Engineer: The target is a PqqD family protein from Pseudorhodoplanes sp.

Target sequence: MSVTAVGTTGVGVTVDSVLVRDMTVAAAPIDSGVAVLDLRAGNYVALNAVAGEIWFMLSEPRRVNEIFDILAADYGVGRATLLRDVLPFLQTLVDKRLVRPLDRSEIR

Starting binder: LNPPLITINDKGEITFTGGGSSPSLLAKYKEVYRIFKEYQRKAAKAPVTKESLLKVLDEVLKDNGLEDPDDEIVKVLREFAKLYIKRRIEEAQ

The two are predicted to dock like this:
């Protein structure tokens, strides 16, 4: 820590990162998106349809490149768009501790 | 493609990250926030048991006209209450 042992992740999310959503938050569908409660932080978070799709992909560990492949297929967008739009969003989820990166010992 | 994230903190301050908001999602989530804060305020006065804290939730839902168990706002509030109750019981131990 390892990348995940500290109070901040300290981890830049890359296309090779493996991510999973934090199972200690509450989440439920709302509209076409997702409502999330993080009692630890006192935050109520809402994700729209695209963000919610990513959230549901992260119900199990997923490599960022895999997320990119799925979104490229679903939305017909290129890698430059995914890097510009989705990678910073994933970094935000990790920074808010709604999603955590797995280190090498946790990857299957 | 610019997935937005909307955050409402304990003070009720709204922050947007990413692209434009959905007005429908924002309105629904403000309602979830308002009702769950009402629940938390009332639950703080109740005995720390699962039964009592669920009873408070049922009363709050009824007071807000949210008695349909298939309503998506009801489903969200019940998921949020499940986490809240778990934490309250854990903190009391």
């Amino acid at each position: 820590m390892s990348v995940t042992a500290v109070g901040t992740t300290g981890v830049g999310v890359t296309v090779d990162s493996v991510l999973v959503r934090d199972m200690t938050v509450a989440a439920a569908p709302i509209d076409s998106g997702v409502a999330v409660l993080d009692l630890r932080a006192g935050n109520y978070v809402a994700l729209n349809a695209v963000a919610g799709e990513i959230w549901f992909m992260l119900s199990e560990p997923r490599r960022v490149n895999e997320i990119f492949d799925i979104l490229a297929a679903d939305y017909g967008v290129g890698r430059a768009t995914l890097l510009r739009d989705v990678l910073p969003f994933l970094q935000t989820l990790v920074d808010k501790r709604l999603v955590r990166p797995l280190d090498r010992s946790e990857i299957r | 493609l610019n997935p937005p994230l909307i955050t409402i903190n304990d003070k009720g301050e709204i922050t947007f990250t990413g692209g434009g908001s959905s007005p429908s999602l924002l309105a629904k989530y403000k309602e979830v926030y308002r009702i769950f804060k009402e629940y938390q305020r009332k639950a703080a006065k109740a005995p720390v048991t699962k039964e009592s804290l669920l009873k408070v939730l049922d009363e709050v839902l009824k007071d807000n006209g949210l008695e349909d168990p298939d309503d998506e706002i009801v489903k969200v509030l019940r998921e949020f209450a499940k986490l809240y109750i778990k934490r309250r019981i854990e903190e009391a131990q």

Analyst: All structures and binding effects here are computed predictions, not laboratory measurements.

Engineer: In the first round, does p.Asp10Glu reduce the binder's affinity for the target?

Analyst: No, predicted affinity seems steady. This binder loop residue still touches target Gly42 but loses its backbone hydrogen bond to it, apparently at little cost. The starting design remains the baseline.

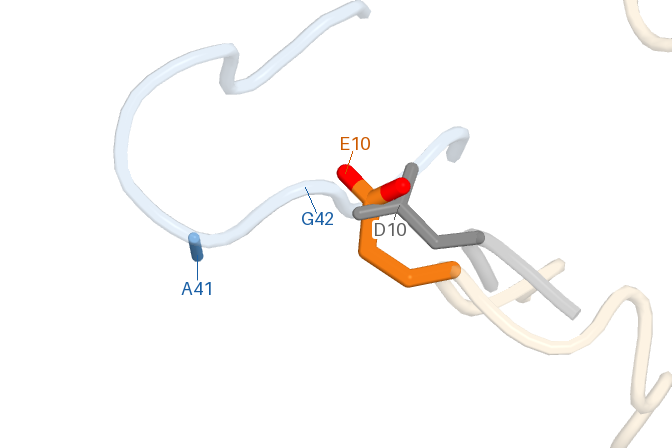
Binder p.Asp10Glu beside target Ala41 and Gly42, with the old side chain gray, the new one orange and target residues blue. Dashes in these pictures mark polar contacts in a single prediction; a bond that most other predictions lack is treated as absent in the text.

Engineer: If you tried p.Leu5Met with p.Thr7Ile, what would you anticipate?

Analyst: An improvement in predicted binding. On the binder's first strand, Met5 keeps leucine's contacts with target Val45, Leu47 and Phe89, trading Lys96 for Thr92. Binder Ile7 keeps target Asn43 and adds Val45 and Lys96. Broader nonpolar coverage may explain the gain, though neither mutation earns credit alone. Both enter the baseline.

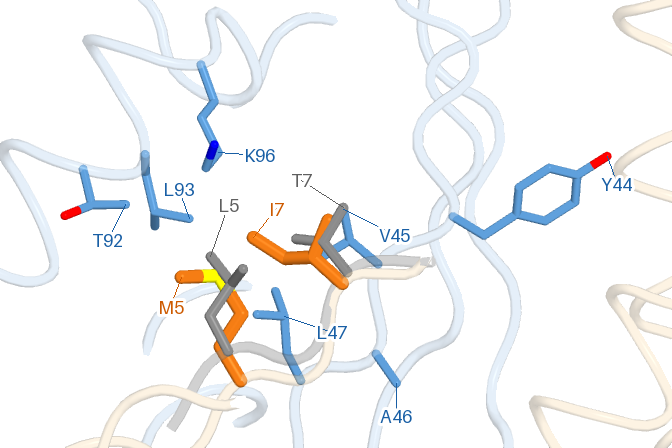
Binder p.Leu5Met and p.Thr7Ile near target Val45, Leu47, Thr92 and Lys96.

Engineer: Estimate whether p.Lys37Arg improves, impairs or maintains binding.

Analyst: It likely maintains predicted binding. On the binder's first helix, either positive side chain only grazes target Tyr44. Lysine stays.

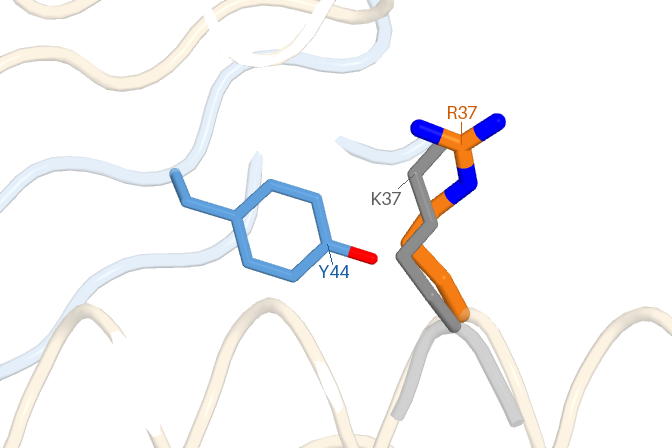
Binder p.Lys37Arg near target Tyr44.

Engineer: What is the impact of p.Lys28Phe on binding strength?

Analyst: Predicted strength decreases. This first-helix lysine lies against target Ile30 and forms a salt bridge with Asp31. Phenylalanine keeps only the Ile30 contact, and binder Leu25 and Val76 also lose some packing. The missing charge pairing probably contributes, and lysine stays.

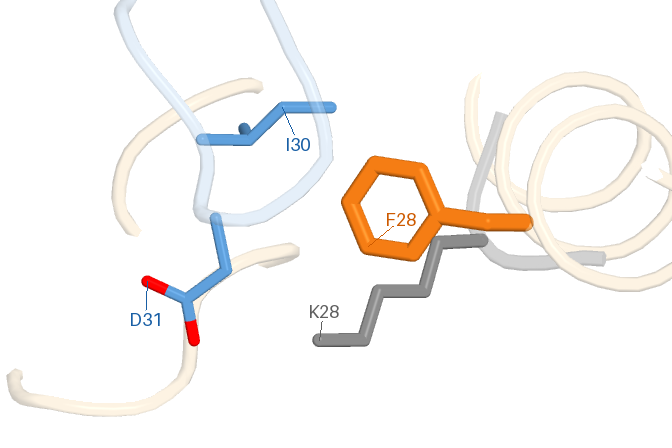
Binder p.Lys28Phe beside target Ile30 and Asp31.

Engineer: Does p.Val76Ala reduce affinity?

Analyst: Yes, modelled affinity seems to decrease. From the binder's third helix, valine meets target Ala28, Ile30 and Ala35, whereas alanine reaches only Ile30. It seems too small to fill this nonpolar patch, so the baseline holds.

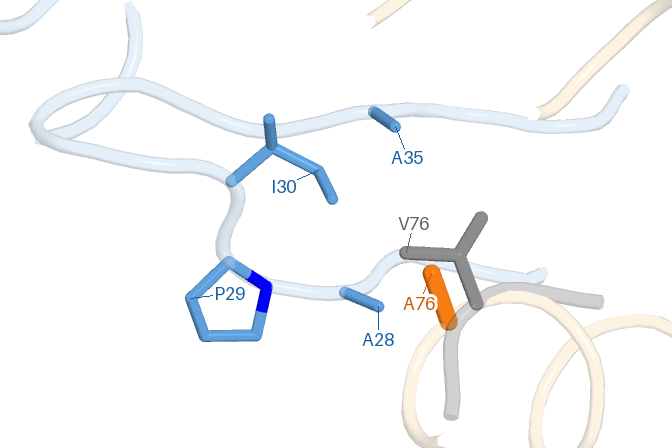
Binder p.Val76Ala near target Ala28, Ile30 and Ala35.

Engineer: What would you anticipate from p.Phe80Met?

Analyst: A large decline in predicted binding. The third-helix ring nestles among target Ala26, Ala35, Val36, Leu37 and Tyr44. With methionine, the binder cannot be placed reliably, so its new contacts are unknown. A flexible chain may be a poor substitute for that broad, rigid ring, which stays.

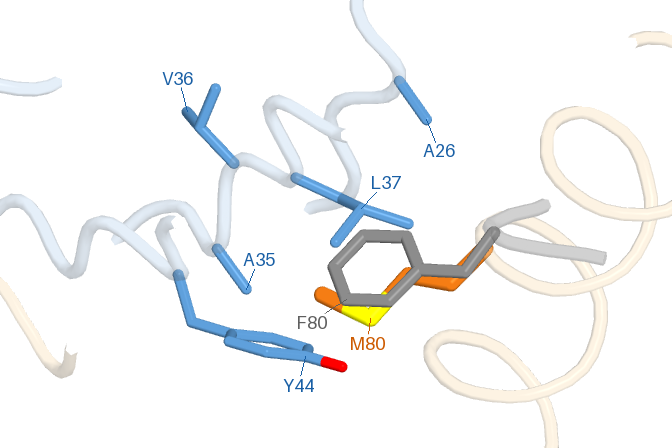
Binder p.Phe80Met with target Ala26, Ala35, Val36, Leu37 and Tyr44.

Engineer: Would p.Leu25Ser with p.Leu83Gln improve, impair or maintain binding?

Analyst: The pair likely impairs predicted binding. On the first helix, Ser25 exchanges packing against target Ile30, Asp31, Ala46 and Asn48 for a hydrogen bond to Asp31. On the third, Gln83 keeps target Ala26 and bonds to the Thr24 backbone, but leaves Val25 and Leu39. The new bonds apparently fail to repay the lost packing, though either mutation could be responsible. Neither is kept.

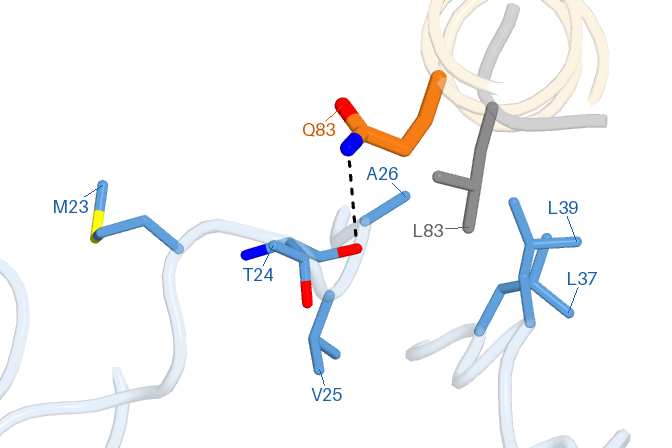
Binder p.Leu83Gln near target Thr24, Val25, Ala26 and Leu39.

Engineer: Identify the impact of p.Ile7Thr with p.Ser24Glu.

Analyst: Computed binding strength is essentially unaffected. Binder Thr7 retains target Asn43 but loses Val45 and Lys96, while first-helix Glu24 gives up serine's hydrogen bond to target Asp31. This hints that binder Met5 matters more in the earlier gain, although the second mutation clouds the comparison. The baseline stands.

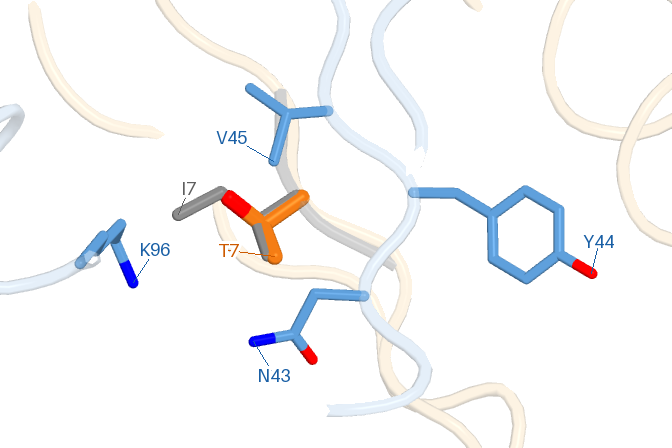
Binder p.Ile7Thr near target Asn43, Val45 and Lys96.

Engineer: Does p.Phe36Arg reduce affinity?

Analyst: Yes, predicted affinity falls sharply. This first-helix phenylalanine rests on target Leu37 and Tyr44, and the arginine variant yields no trustworthy arrangement of the complex. Burying a charge against that hydrophobic surface is plausibly costly. Phenylalanine stays.

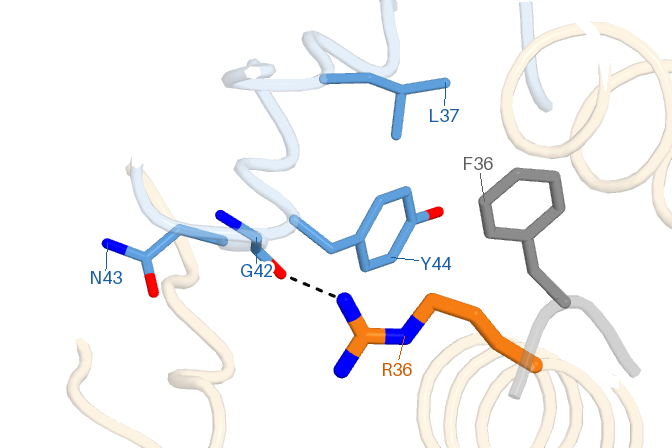
Binder p.Phe36Arg with target Leu37 and Tyr44.

Engineer: If you tried p.Tyr29Trp with p.Gln40Phe, what would you expect?

Analyst: A decline in modelled binding. Both sit on the binder's first helix. Trp29 still covers target Ala35, Tyr44, Val45 and Ala46, but hydrogen-bonds to the backbone of Tyr44 instead of Val36 and Val45. Binder Phe40 loses glutamine's hydrogen bond to target Tyr44 and finds no lasting contact. Extra bulk or that lost bond could be responsible, and both mutations are dropped.

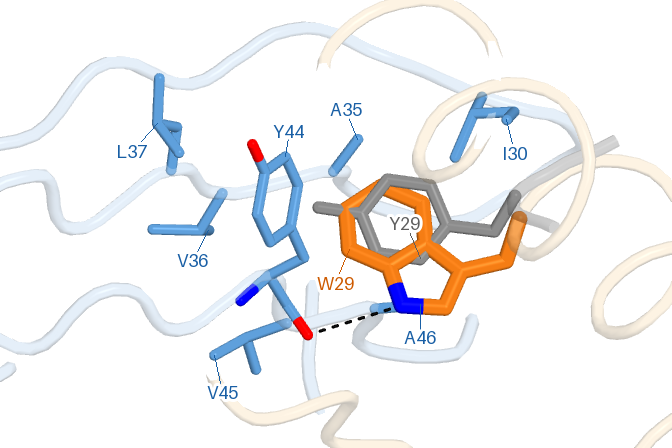
Binder p.Tyr29Trp near target Ala35, Val36, Tyr44, Val45 and Ala46.

Engineer: Estimate how binding fares with p.Leu25Lys and p.Gln40Leu.

Analyst: It is predicted to suffer. Binder Lys25 abandons leucine's patch around target Ile30 and Ala46, while Leu40 merely brushes target Tyr44 and cannot hydrogen-bond through its side chain. Contacts of binder Tyr29 shift too. Both positions again feature in a weaker pair, but neither is isolated. The baseline is unchanged.

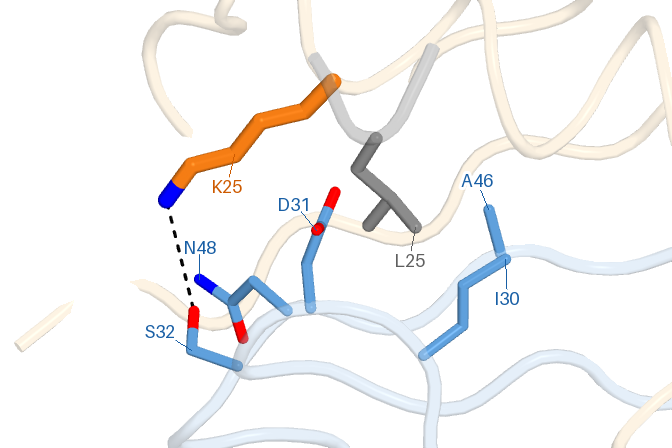
Binder p.Leu25Lys with target Ile30, Asp31, Ala46 and Asn48.

Engineer: How does p.Leu1Val affect binding strength?

Analyst: Predicted strength decreases. At the binder's N-terminus, valine keeps target Val50 and Tyr75 and gains Val77, but loses Val86 and the backbone hydrogen bond to Asp85. Leucine's longer reach seems to suit this hydrophobic site, and it stays.

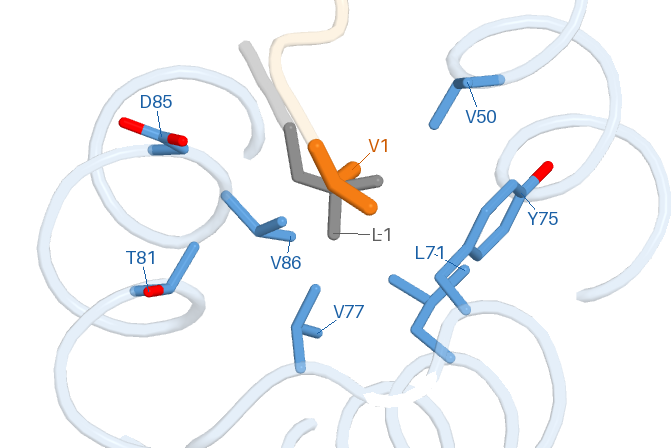
Binder p.Leu1Val among target Val50, Tyr75, Val77, Asp85 and Val86.

Engineer: Does p.Arg87Tyr reduce affinity?

Analyst: No, computed affinity seems steady. Either third-helix residue hydrogen-bonds to the backbone of target Thr24 and leans on Leu39. Tyrosine also reaches target Arg40, without evident benefit, and is not adopted.

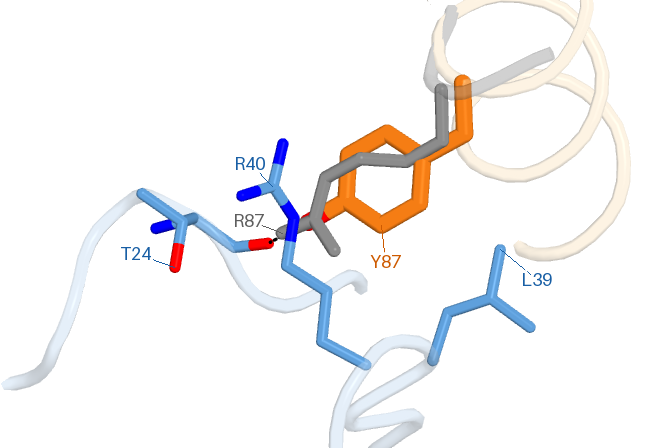
Binder p.Arg87Tyr near target Thr24, Leu39 and Arg40.

Engineer: What outcome would you anticipate for p.Lys28Arg?

Analyst: Essentially no change in predicted binding. Arginine loses contact with target Ile30 but preserves the salt bridge to Asp31. Phenylalanine does the reverse and fares worse, suggesting that charge is what counts here. The baseline keeps lysine.

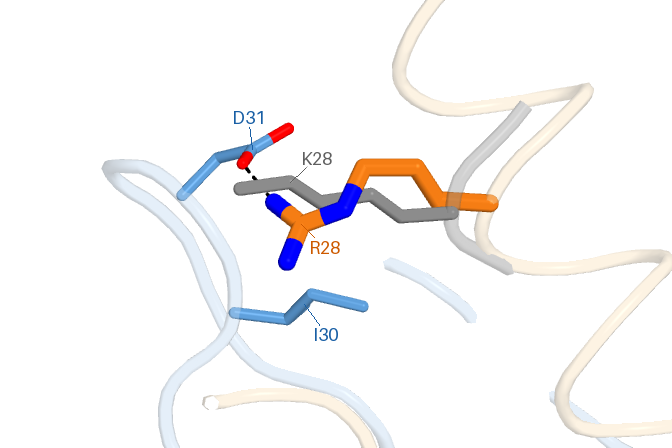
Binder p.Lys28Arg beside target Ile30 and Asp31.

Engineer: Estimate whether p.Pro4Ile improves, impairs or maintains binding.

Analyst: It likely improves predicted binding. Just before the binder's first strand, proline touches target Asn48 and Ala49. Isoleucine loses Ala49 but adds backbone hydrogen bonding with Asn48, as does binder Asn2. Proline lacks an amide hydrogen and restricts the backbone, so replacing it plausibly extends the pairing between the chains. Ile4 joins the baseline.

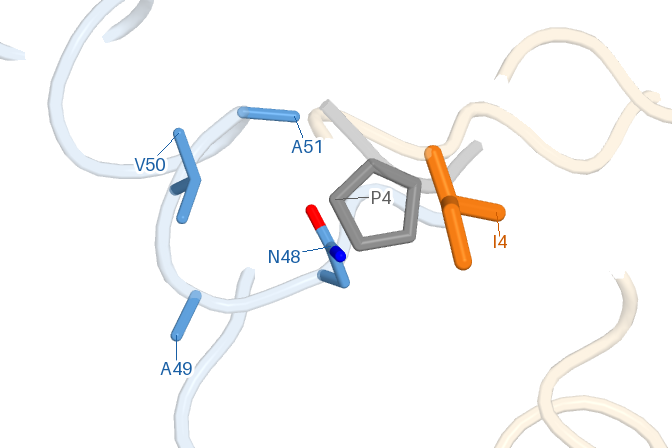
Binder p.Pro4Ile beside target Asn48 and Ala49.

Engineer: Identify the impact of p.Tyr29Leu on binding strength.

Analyst: Predicted strength increases. Leucine stays against target Tyr44, Val45 and Ala46, giving up Ala35 and tyrosine's hydrogen bonds to the target backbone. Meanwhile, binder Ser24 gains a bond to target Asp31, and binder Val76 gains contact with target Ala28. A smaller nonpolar residue may let the helices settle better, which also fits the decline in the tryptophan round. Leu29 is carried forward.

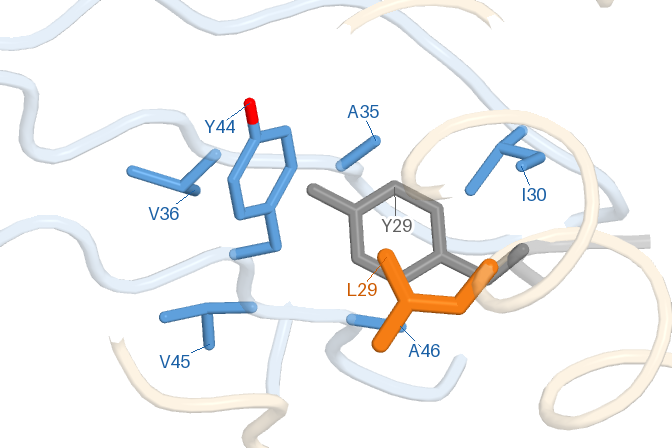
Binder p.Tyr29Leu near target Ala35, Tyr44, Val45 and Ala46.

Engineer: Does p.Glu79Lys reduce affinity?

Analyst: No, modelled affinity seems steady. Both side chains touch target Ala28 from the third helix without forming a salt bridge to the target, so the sign of the charge appears unimportant. Glutamate stays.

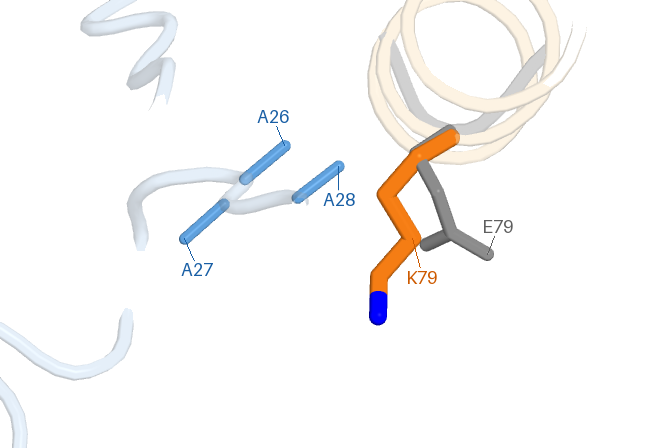
Binder p.Glu79Lys near target Ala26, Ala27 and Ala28.

Engineer: If you tried p.Tyr84His, what would you expect?

Analyst: Little change in predicted binding. The smaller third-helix ring only skims target Leu39, where tyrosine rests, and binder Leu1 loses its links to target Val77 and Asp85. The contacts do not explain why these losses cost so little. Tyrosine is retained.

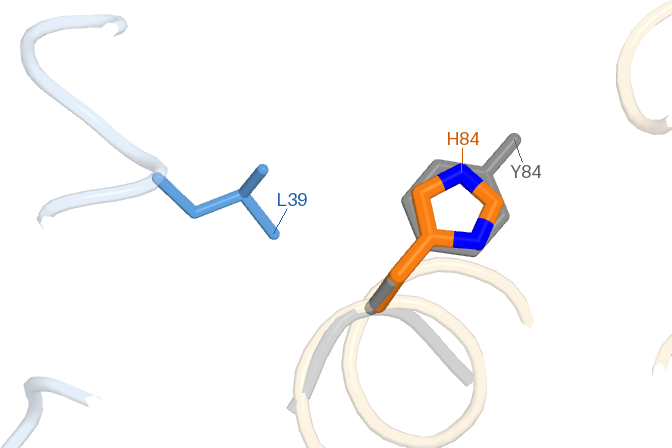
Binder p.Tyr84His near target Leu39.

Engineer: Would p.Ile73Leu improve, impair or maintain binding?

Analyst: It likely maintains predicted binding. Both isomers hardly reach target Ile30 from the third helix, so the interface has little to gain or lose. The baseline stands.

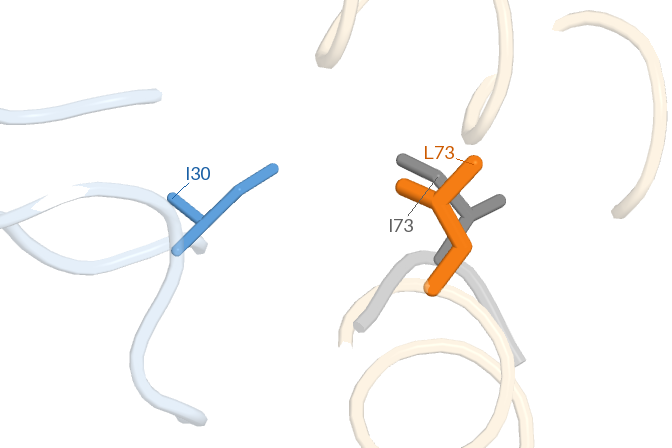
Binder p.Ile73Leu near target Ile30.

Engineer: Which design is best overall?

Analyst: The one carrying p.Pro4Ile, p.Leu5Met, p.Thr7Ile and p.Tyr29Leu. Its predicted binding is far better than the starting design's, and its interface is modelled with confidence.

Final binder: LNPIMIIINDKGEITFTGGGSSPSLLAKLKEVYRIFKEYQRKAAKAPVTKESLLKVLDEVLKDNGLEDPDDEIVKVLREFAKLYIKRRIEEAQ

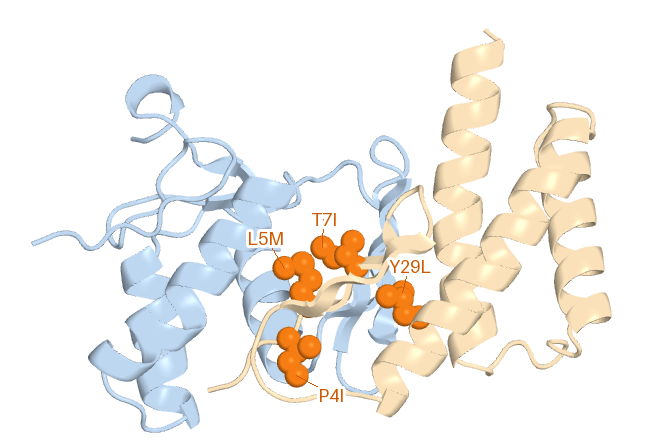
The final complex, with the target pale blue, the binder pale orange and side chains that differ from the start as orange spheres.

Engineer: What does this target want from a binder?

Analyst: The predictions favor backbone pairing along target Tyr44, Ala46 and Asn48, helped by a binder residue at position 4 that can donate a backbone hydrogen bond. Nearby, they favor binder Leu1 reaching among the target's helices, and the nonpolar pair Met5 and Ile7, though position 7 seems to tolerate threonine.

On the binder's helices, they favor aromatic Phe36 and Phe80 against target Leu37 and Tyr44, valine over alanine at 76, leucine over tyrosine at 29, and a positive charge at 28 facing target Asp31. Binder Leu25, Gln40 and Leu83 look worth keeping, although that evidence comes only from paired mutations. Binder positions 10, 37, 73, 79, 84 and 87 tolerate the substitutions tried.

The predictions argue against removing either phenylalanine ring, shortening Leu1 or Val76, losing the salt bridge, or putting polar and charged side chains on the target's hydrophobic patches.